Nanobody variants against a DUF192 domain-containing protein

A tyrosine in a loop of the target lay in the middle of the site, met by both the framework and the CDR3 of the starting nanobody. The target was a DUF192 domain-containing protein from Candidatus Jorgensenbacteria. All structures and binding outcomes here were computed, and none was measured.

Target sequence: MRVARAFNKTKNTLVSQNVLLLETIKEKTKGMLAFREPRAVYFETRWGIYTFGMKFAIDIAVLNNGGEIIAIRKNMKPRRLFFWNPKFKKVLELPAGSAIELGNEICISP

Starting nanobody: QVQLQESGGGLVEAGGSLRLSCLGSGLTLSDYNVGWFRQAPGKEREFVASIKAGSGSTNYADSVKGRFTISRDNAKNTVYLQMSSLKPEDTAVYYCAGLVGYAIHVWGQGTQVTVSS

Co-folded model of the target and the binder:
């Protein structure tokens, strides 16, 4: 699995040094399910997030093609669902308490 | 083309039973965690039950524990939701979904369940 850096251009802050880039079904399965603790991951889906079976809270940001956060769920507890406008598919999942807000522009670079 | 097709919905009296089916085409459901979700008019879609790939371990929403059973028949590429002791508050469109990690990979089209008092 490849890694990237996530930077909040709006706040001029580093969000994560180690974002796992998950592309294949196998990568998504391993990258999301293997964690004992929250970890930054990036993947694409239009269809939502479900956190049943998760053991910790997370922050979720959905980005447009310019990297702007168009939908956000902060401190998403286990056993929740999150949906957004399905025209958007870029999802950044982060440990709870990450420095992101709706409308922030996020740069994800290798 | 990956698709999920629900069937088995309908009108049933309170206390009755229904069995929903989720048939996969273009994908092998045994490779996926599969979930059932439901949505009543004007309400958010909510989790009902899931079954893991491999182990087959199950999870249920508290509101349906003891009344609903999710199961899988890999030979038929089908996941079932057996619903018993149905209540009017179970009235909803029921969707199955193929799940990859915590991401929803694909939704079915939905099947209506209506429980009359």
């Amino acid at each position: 699995m490849r890694v990237a850096r996530a930077f909040n251009k709006t706040k001029n802050t580093l969000v994560s040094q180690n974002v796992l880039l998950l592309e294949t079904i196998k990568e998504k399965t391993k990258g999301m399910l293997a964690f004992r603790e929250p970890r930054a991951v990036y993947f694409e889906t239009r269809w939502g997030i479900y956190t049943f079976g998760m053991k910790f809270a997370i922050d979720i940001a959905v980005l447009n093609n310019g990297g702007e956060i168009i939908a956000i769920r902060k401190n998403m507890k286990p056993r929740r669902l999150f949906f957004w406008n399905p025209k958007f598919k870029k999802v950044l999942e982060l440990p709870a308490g990450s420095a992101i807000e709706l409308g922030n522009e996020i740069c994800i670079s290798p | 083309q990956v698709q999920l097709q629900e069937s088995g919905g309908g009108l049933v009296e309170a206390g009755g039973s229904l069995r929903l089916s989720c048939l996969g085409s273009g994908l092998t459901l045994s490779d996926y965690n599969v979930g059932w979700f439901r949505q009543a008019p004007g309400k958010e879609r909510e989790f009902v039950a899931s079954i893991k790939a491999g182990s087959g371990s199950t999870n249920y929403a508290d509101s349906v524990k003891g009344r609903f059973t999710i199961s899988r028949d890999n030979a038929k590429n089908t996941v079932y939701l057996q619903m018993s002791s149905l209540k009017p508050e179970d009235t909803a469109v029921y969707y199955c979904a193929g799940l990859v990690g915590y991401a929803i990979h694909v939704w079915g089209q939905g099947t209506q369940v209506t429980v009359s008092s």

Numbering runs sequentially along each chain, not by an antibody scheme. The tyrosine was target Y50. The binder's CDR3 ran along the target loop from T45 to M54, hydrogen-bonding to its backbone, and also reached a helical stretch from I25 to L33. Binder framework residues F37, R45, F47 and W107 rested against target Y50, F52, L81 and F83. Every mutation below is in the binder.

Variant 1. Y102F removed the hydroxyl from a CDR3 tyrosine that lay against target M32, L33 and M54 and shared a backbone hydrogen bond with target Y50. The variant was predicted to bind about as favorably as the starting design, which remained the running best. F102 kept those contacts and added target Y50, T51 and G53, so the hydroxyl seemed dispensable.

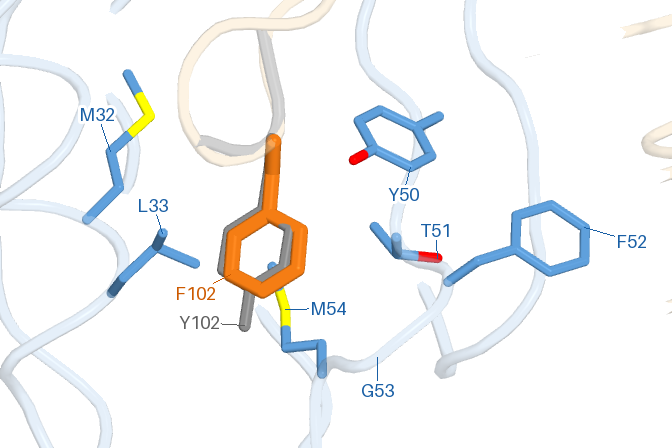
Y102F beside target M32, L33, Y50 and M54, with the old side chain gray, the new one orange and target residues blue. Each close-up shows one of several predicted models, with close polar atoms joined by dashes; the text counts only contacts that most of the models share.

Variant 2. N59M replaced a CDR2 asparagine that grazed target F52 and G53, while Y102H changed the ring lying against target M32, L33 and M54. In the model, the pair left the binder better at binding, and this became the running best. M59 settled against target G53. H102 kept the backbone bond, contacted target M32, I49, Y50 and M54, and hydrogen-bonded to target E93. Either the nonpolar methionine or histidine's pairing with a carboxylate could have helped.

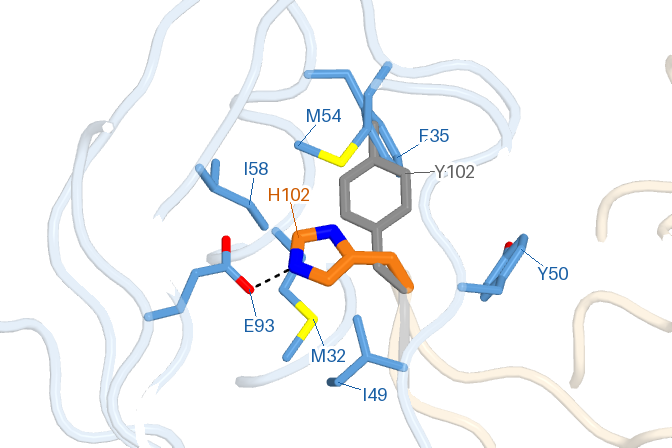
Y102H with target M32, I49, Y50, M54 and E93.

Variant 3. V100W enlarged a CDR3 valine that sat against target I25 and K28. Predicted affinity worsened, and the mutation was dropped. W100 touched target K28 and T29, and binder D31 and G101 gained hydrogen bonds to that helix, but neither position 100 nor binder Y32 still reached target I25. The indole probably shifted the loops, at a cost the new bonds did not repay.

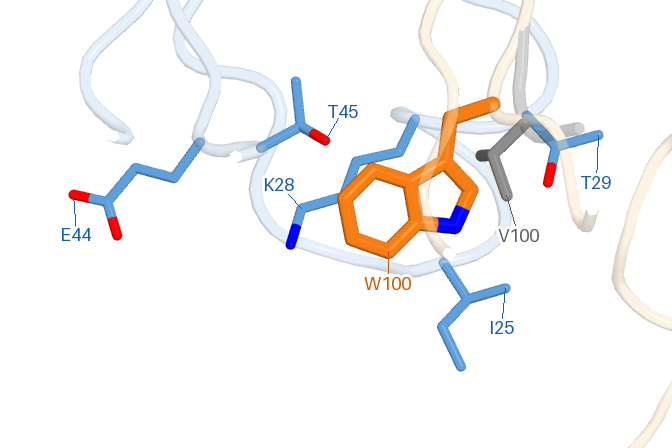
V100W with target I25, K28 and T29.

Variant 4. N33Y, G101S and I104L came together. Binder N33 had brushed target Y50, and the G101 backbone had hydrogen-bonded to it. I104 had lain against target W47, G48 and Y50, with backbone bonds to T45 and G48. The computed verdict was strongly destabilizing for binding, and the set was discarded. No reliable complex emerged, so contacts could not explain the loss or assign it to one mutation.

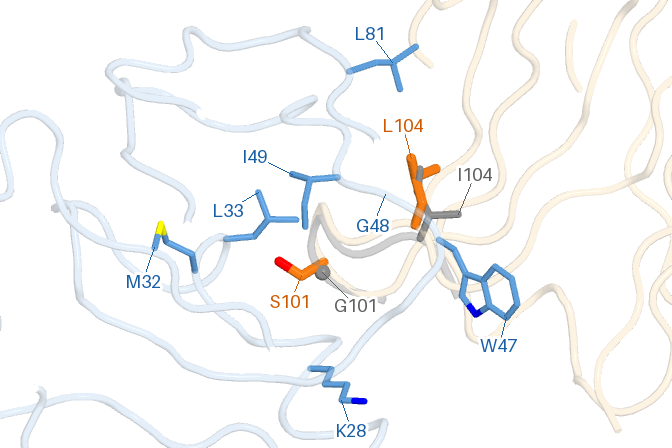
I104L and G101S with target K28, M32, L33, W47, G48 and I49.

Variant 5. H102Y restored tyrosine in place of the histidine bonded to target E93, leaving M59 in place. This kept predicted affinity about level, and H102 stayed. Y102 lacked the E93 bond but covered target L33, T51 and G53, apparently an even trade. That made N59M the likelier source of the gain in variant 2.

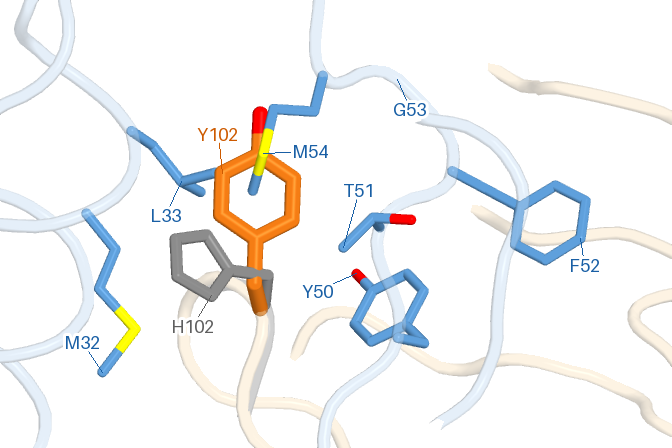
H102Y with target M32, L33, Y50, T51, G53 and M54.

Variant 6. S50R lengthened a CDR2 serine that had no consistent contact with the target. The modelled complex was more favorable than the running best, and R50 was carried forward. The arginine only skimmed target Y50 and F52. Its cationic group might suit those aromatic rings, but such light contact did not really explain the gain.

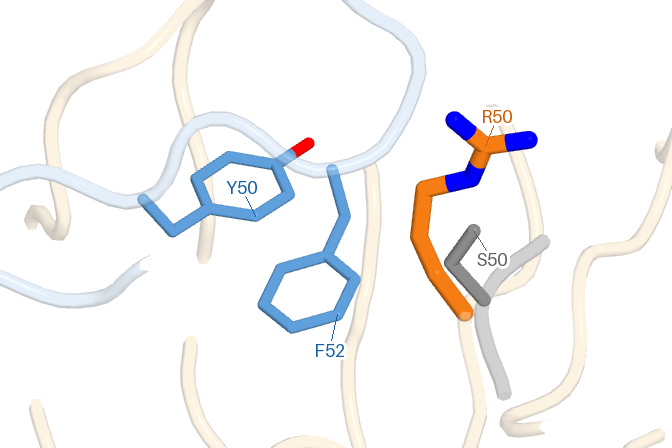
S50R with target Y50 and F52.

Variant 7. Y32K and N33Y altered CDR1, where Y32 had rested on target I25 and N33 had brushed target Y50. The binder appeared no better or worse at binding in the model, and neither mutation was kept. K32 made no lasting contact, while Y33 reached target L33, so one hydrophobic contact may have replaced another. N33Y alone now seemed unlikely to explain variant 4.

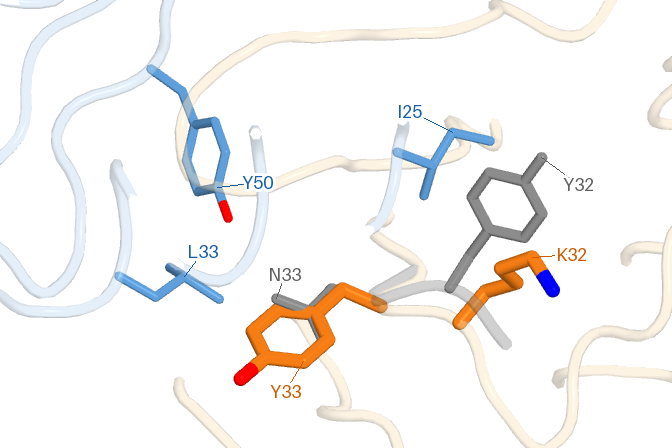
N33Y and Y32K with target I25, L33 and Y50.

Variant 8. R50K, L99E and I104V changed the arginine near target Y50 and F52, a CDR3 leucine against target Y50, and the isoleucine over target W47 and G48. Predicted affinity fell sharply, and the running best stood. K50 met target F52 and V104 kept the isoleucine's contacts, but E99 scarcely reached target Y50. Binder F37 and F47 gained that tyrosine, while M59 lost target G53 and H105 lost target I25. A carboxylate in this nonpolar spot was a plausible cause, though not an isolated one.

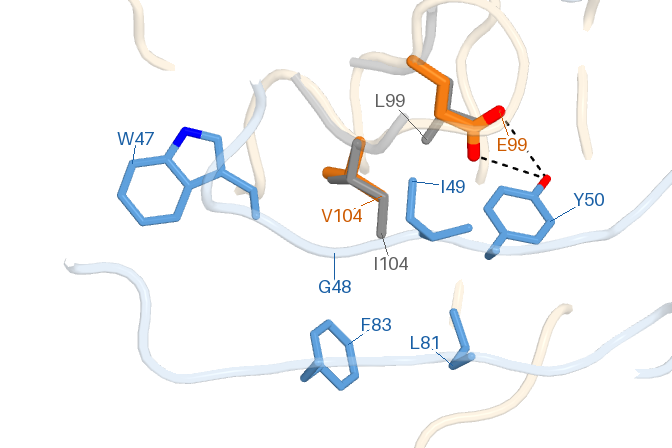
I104V and L99E with target W47, G48, I49 and Y50.

Variant 9. A103V added bulk to a CDR3 alanine that touched target F43. The computed effect on binding was roughly neutral, and A103 stayed. V103 reached target M32 and T45 as well as F43, and binder F47 met target Y50. There seemed to be room for a small branched side chain, but no reward for it.

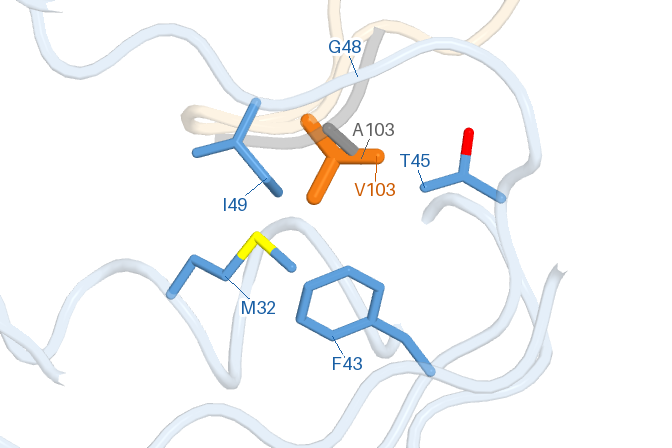
A103V with target M32, F43 and T45.

Variant 10. L99I, H102V and H105I replaced the leucine on target Y50, the histidine bonded to target E93, and a histidine that touched target I25 and made a backbone bond to target W47. Together they lowered predicted affinity and were dropped. I99 lost target Y50, V102 lost M32 and E93, and I105 lost I25, although the backbone bonds survived. Other binder residues closed on target Y50, but these beta-branched replacements probably covered the site less well.

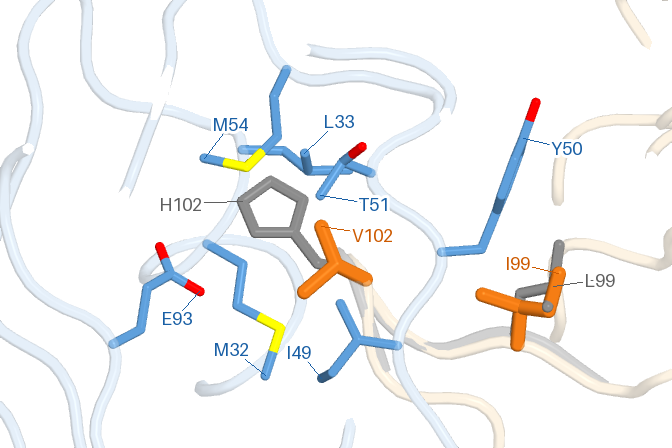
H102V and L99I with target M32, I49, Y50, T51, M54 and E93.

Variant 11. G101P and H102Y replaced a glycine lightly touching target Y50 and the helix from K28 to L33, and the histidine bonded to target E93. The variant was predicted to bind far less favorably than the running best and was discarded. P101 pressed against target T29, M32 and L33, while Y102 lay along target Y50 to M54, away from M32. Since H102Y alone had been neutral, suspicion fell on proline, which restricts the backbone and lacks an amide hydrogen.

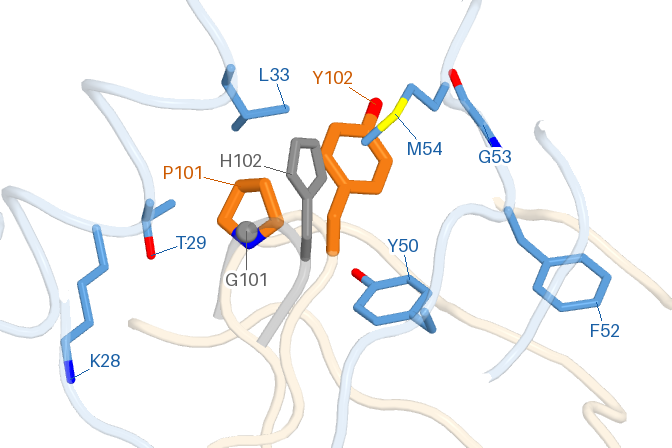
H102Y and G101P with target K28, T29, L33, Y50, G53 and M54.

Variant 12. H102Y, I104W and H105V changed the residues contacting target E93, target W47 and G48, and target I25, respectively. In the model they left the binder much worse at binding, and none was kept. The complex could not be placed with confidence, leaving no contacts to interpret. Tryptophan may have been too large for position 104, but H105V could also have contributed.

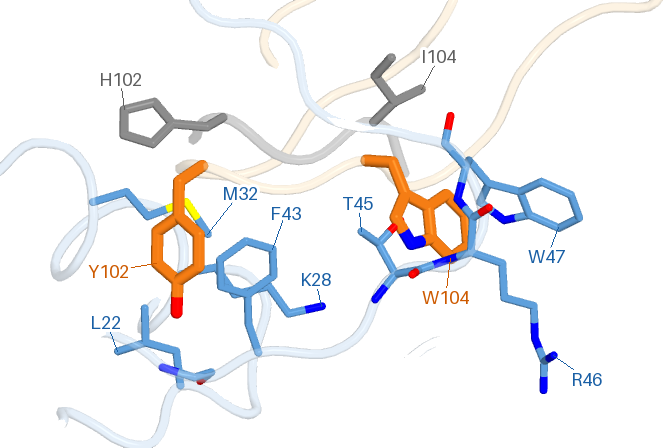
H102Y and I104W, laid onto the earlier design's pose, with target M32, F43, T45 and W47.

Variant 13. Y32V and H105S shrank two residues touching target I25, while V106W enlarged one that grazed target W47. Predicted affinity improved, and all three entered the running best. V32 still met target I25 and W106 joined it, while S105 only skimmed target T45 and W47. Binder N33 gained a hydrogen bond to target Y50, and I104 added target I49 and Y50. Better hydrophobic cover of I25 and a closer fit along the loop were likely reasons, though no mutation could be credited separately.

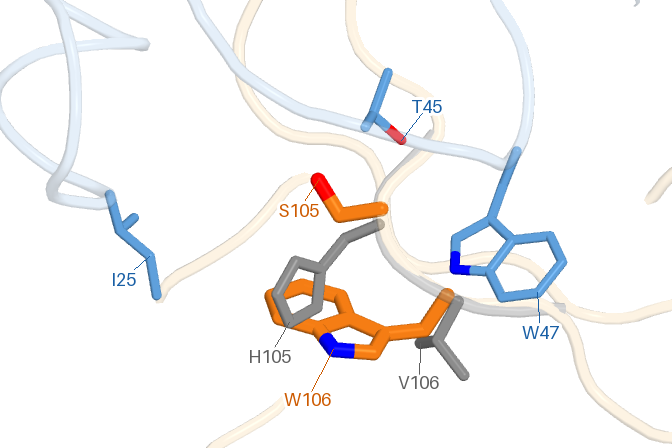
H105S and V106W with target I25, T45 and W47.

Variant 14. R50M, V100I and I104V changed the arginine near target Y50, the valine on target I25 and K28, and the isoleucine now spanning target W47 to Y50 and F83. The set was computed to be strongly destabilizing for binding and was dropped. M50 met target Y50 and I100 kept the valine's contacts, but V104 retained only target G48 and its backbone bonds. Binder V32 and W106 both lost target I25. The thinner hydrophobic contact at both places probably mattered.

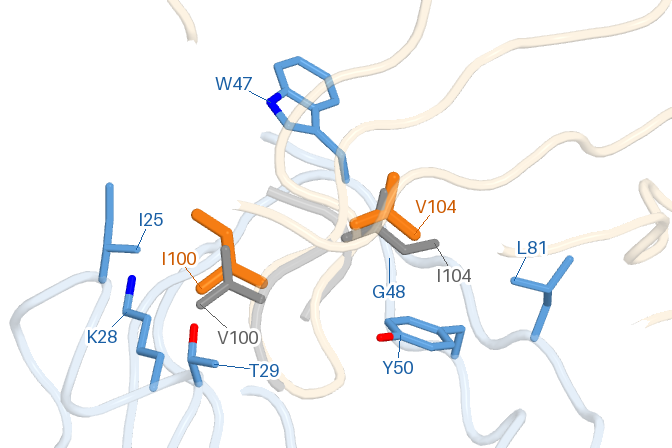
I104V and V100I with target I25, K28, W47, G48 and Y50.

Variant 15. V32A trimmed the CDR1 valine resting on target I25. It lowered predicted affinity, and V32 stayed. Alanine made no steady contact, and binder N33 lost its bond to target Y50. Valine may have both covered I25 and positioned its neighbor; the similar loss of I25 in variant 7 had come with a new contact from Y33.

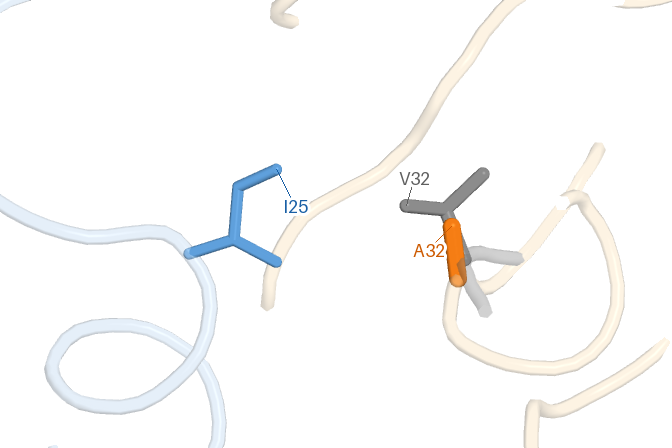
V32A with target I25.

Variant 16. L99Y put an aromatic ring in place of the leucine against target Y50. The modelled variant bound far less favorably than the running best and was not kept. Y99 only grazed target F52. Binder F37 and F47 met target Y50, but N33 and G101 lost their hydrogen bonds to it, and A103 lost target T45. As with glutamate and isoleucine, the replacement failed to reproduce leucine's contact, suggesting that shape mattered as well as hydrophobicity.

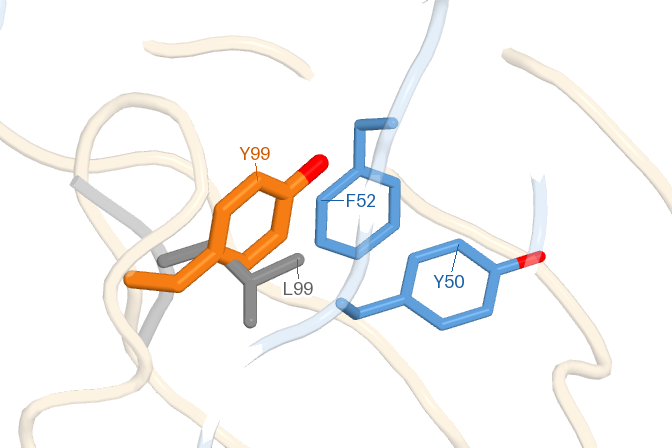
L99Y with target Y50 and F52.

Variant 17. D31F, A103M and S105F enlarged an aspartate with no regular target contact, the alanine on target F43 and T45, and the serine skimming target T45 and W47. The binder appeared much worse at binding in the model, and the set was discarded. F31 found no partner, while M103 and F105 both reached target K28. Binder V32 lost target I25, and N33 lost its bond to target Y50. Added bulk in CDR3 may have pushed CDR1 out of position.

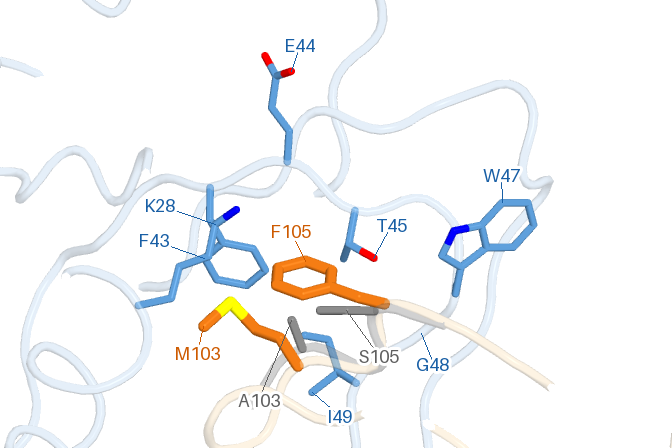
A103M and S105F with target K28, F43, T45 and W47.

Variant 18. M59N and I104Q put amides in place of the methionine now on target F52 and the isoleucine spanning target W47 to Y50 and F83. Predicted affinity dropped steeply, and the running best stood. With no dependable model of the complex, the cause was uncertain, though both mutations set polar groups where nonpolar side chains had met aromatic ones.

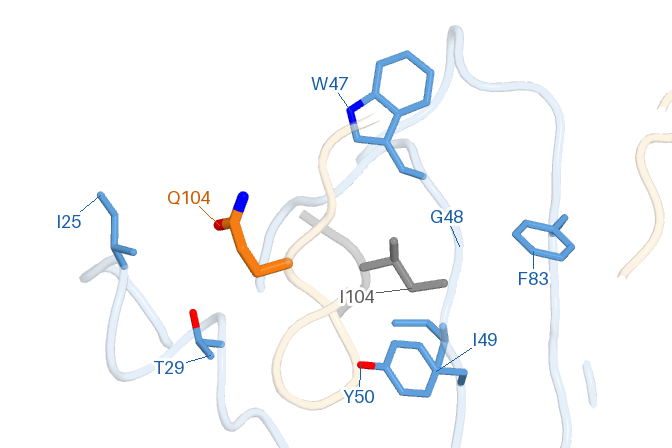
I104Q with target W47, G48, I49, Y50 and F83.

The best design overall was variant 13, carrying Y32V, S50R, N59M, Y102H, H105S and V106W. It was predicted to bind far better than the start, with a confidently modelled interface.

Final nanobody: QVQLQESGGGLVEAGGSLRLSCLGSGLTLSDVNVGWFRQAPGKEREFVARIKAGSGSTMYADSVKGRFTISRDNAKNTVYLQMSSLKPEDTAVYYCAGLVGHAISWWGQGTQVTVSS

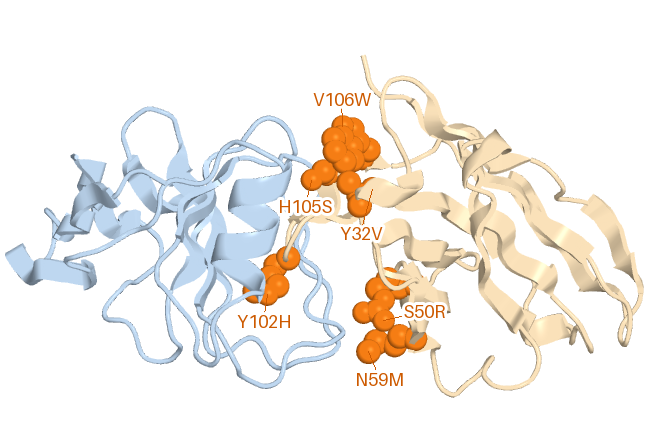
The final complex, with the target pale blue, the binder pale orange and side chains that differ from the start as orange spheres.

For this target, the predictions favored a CDR3 that paired its backbone with target T45, G48 and Y50 and supplied closely fitting nonpolar side chains. Binder L99 against target Y50 had the clearest support. I104, over target W47 to Y50 and F83, and a flexible G101 also looked worth preserving: every variant changing either fared far worse, though always alongside other mutations. Position 102 accepted histidine, tyrosine or phenylalanine near target M32 and M54, without needing the bond to E93, and position 103 accepted alanine or valine against target F43.

Around that core, the predictions favored hydrophobic cover of target I25 by binder V32, V100 and W106, methionine at 59 near target F52, and arginine over serine at binder position 50. The framework contacts with target F52, L81 and F83 persisted but were not tested by mutation. They disfavored tyrosine at 99, tryptophan at 100 and alanine at 32 and, less certainly, charge at 99, proline at 101 and large side chains at 103 to 105. Added contacts often brought no predicted gain, especially when the hold on target I25 or Y50 was disturbed.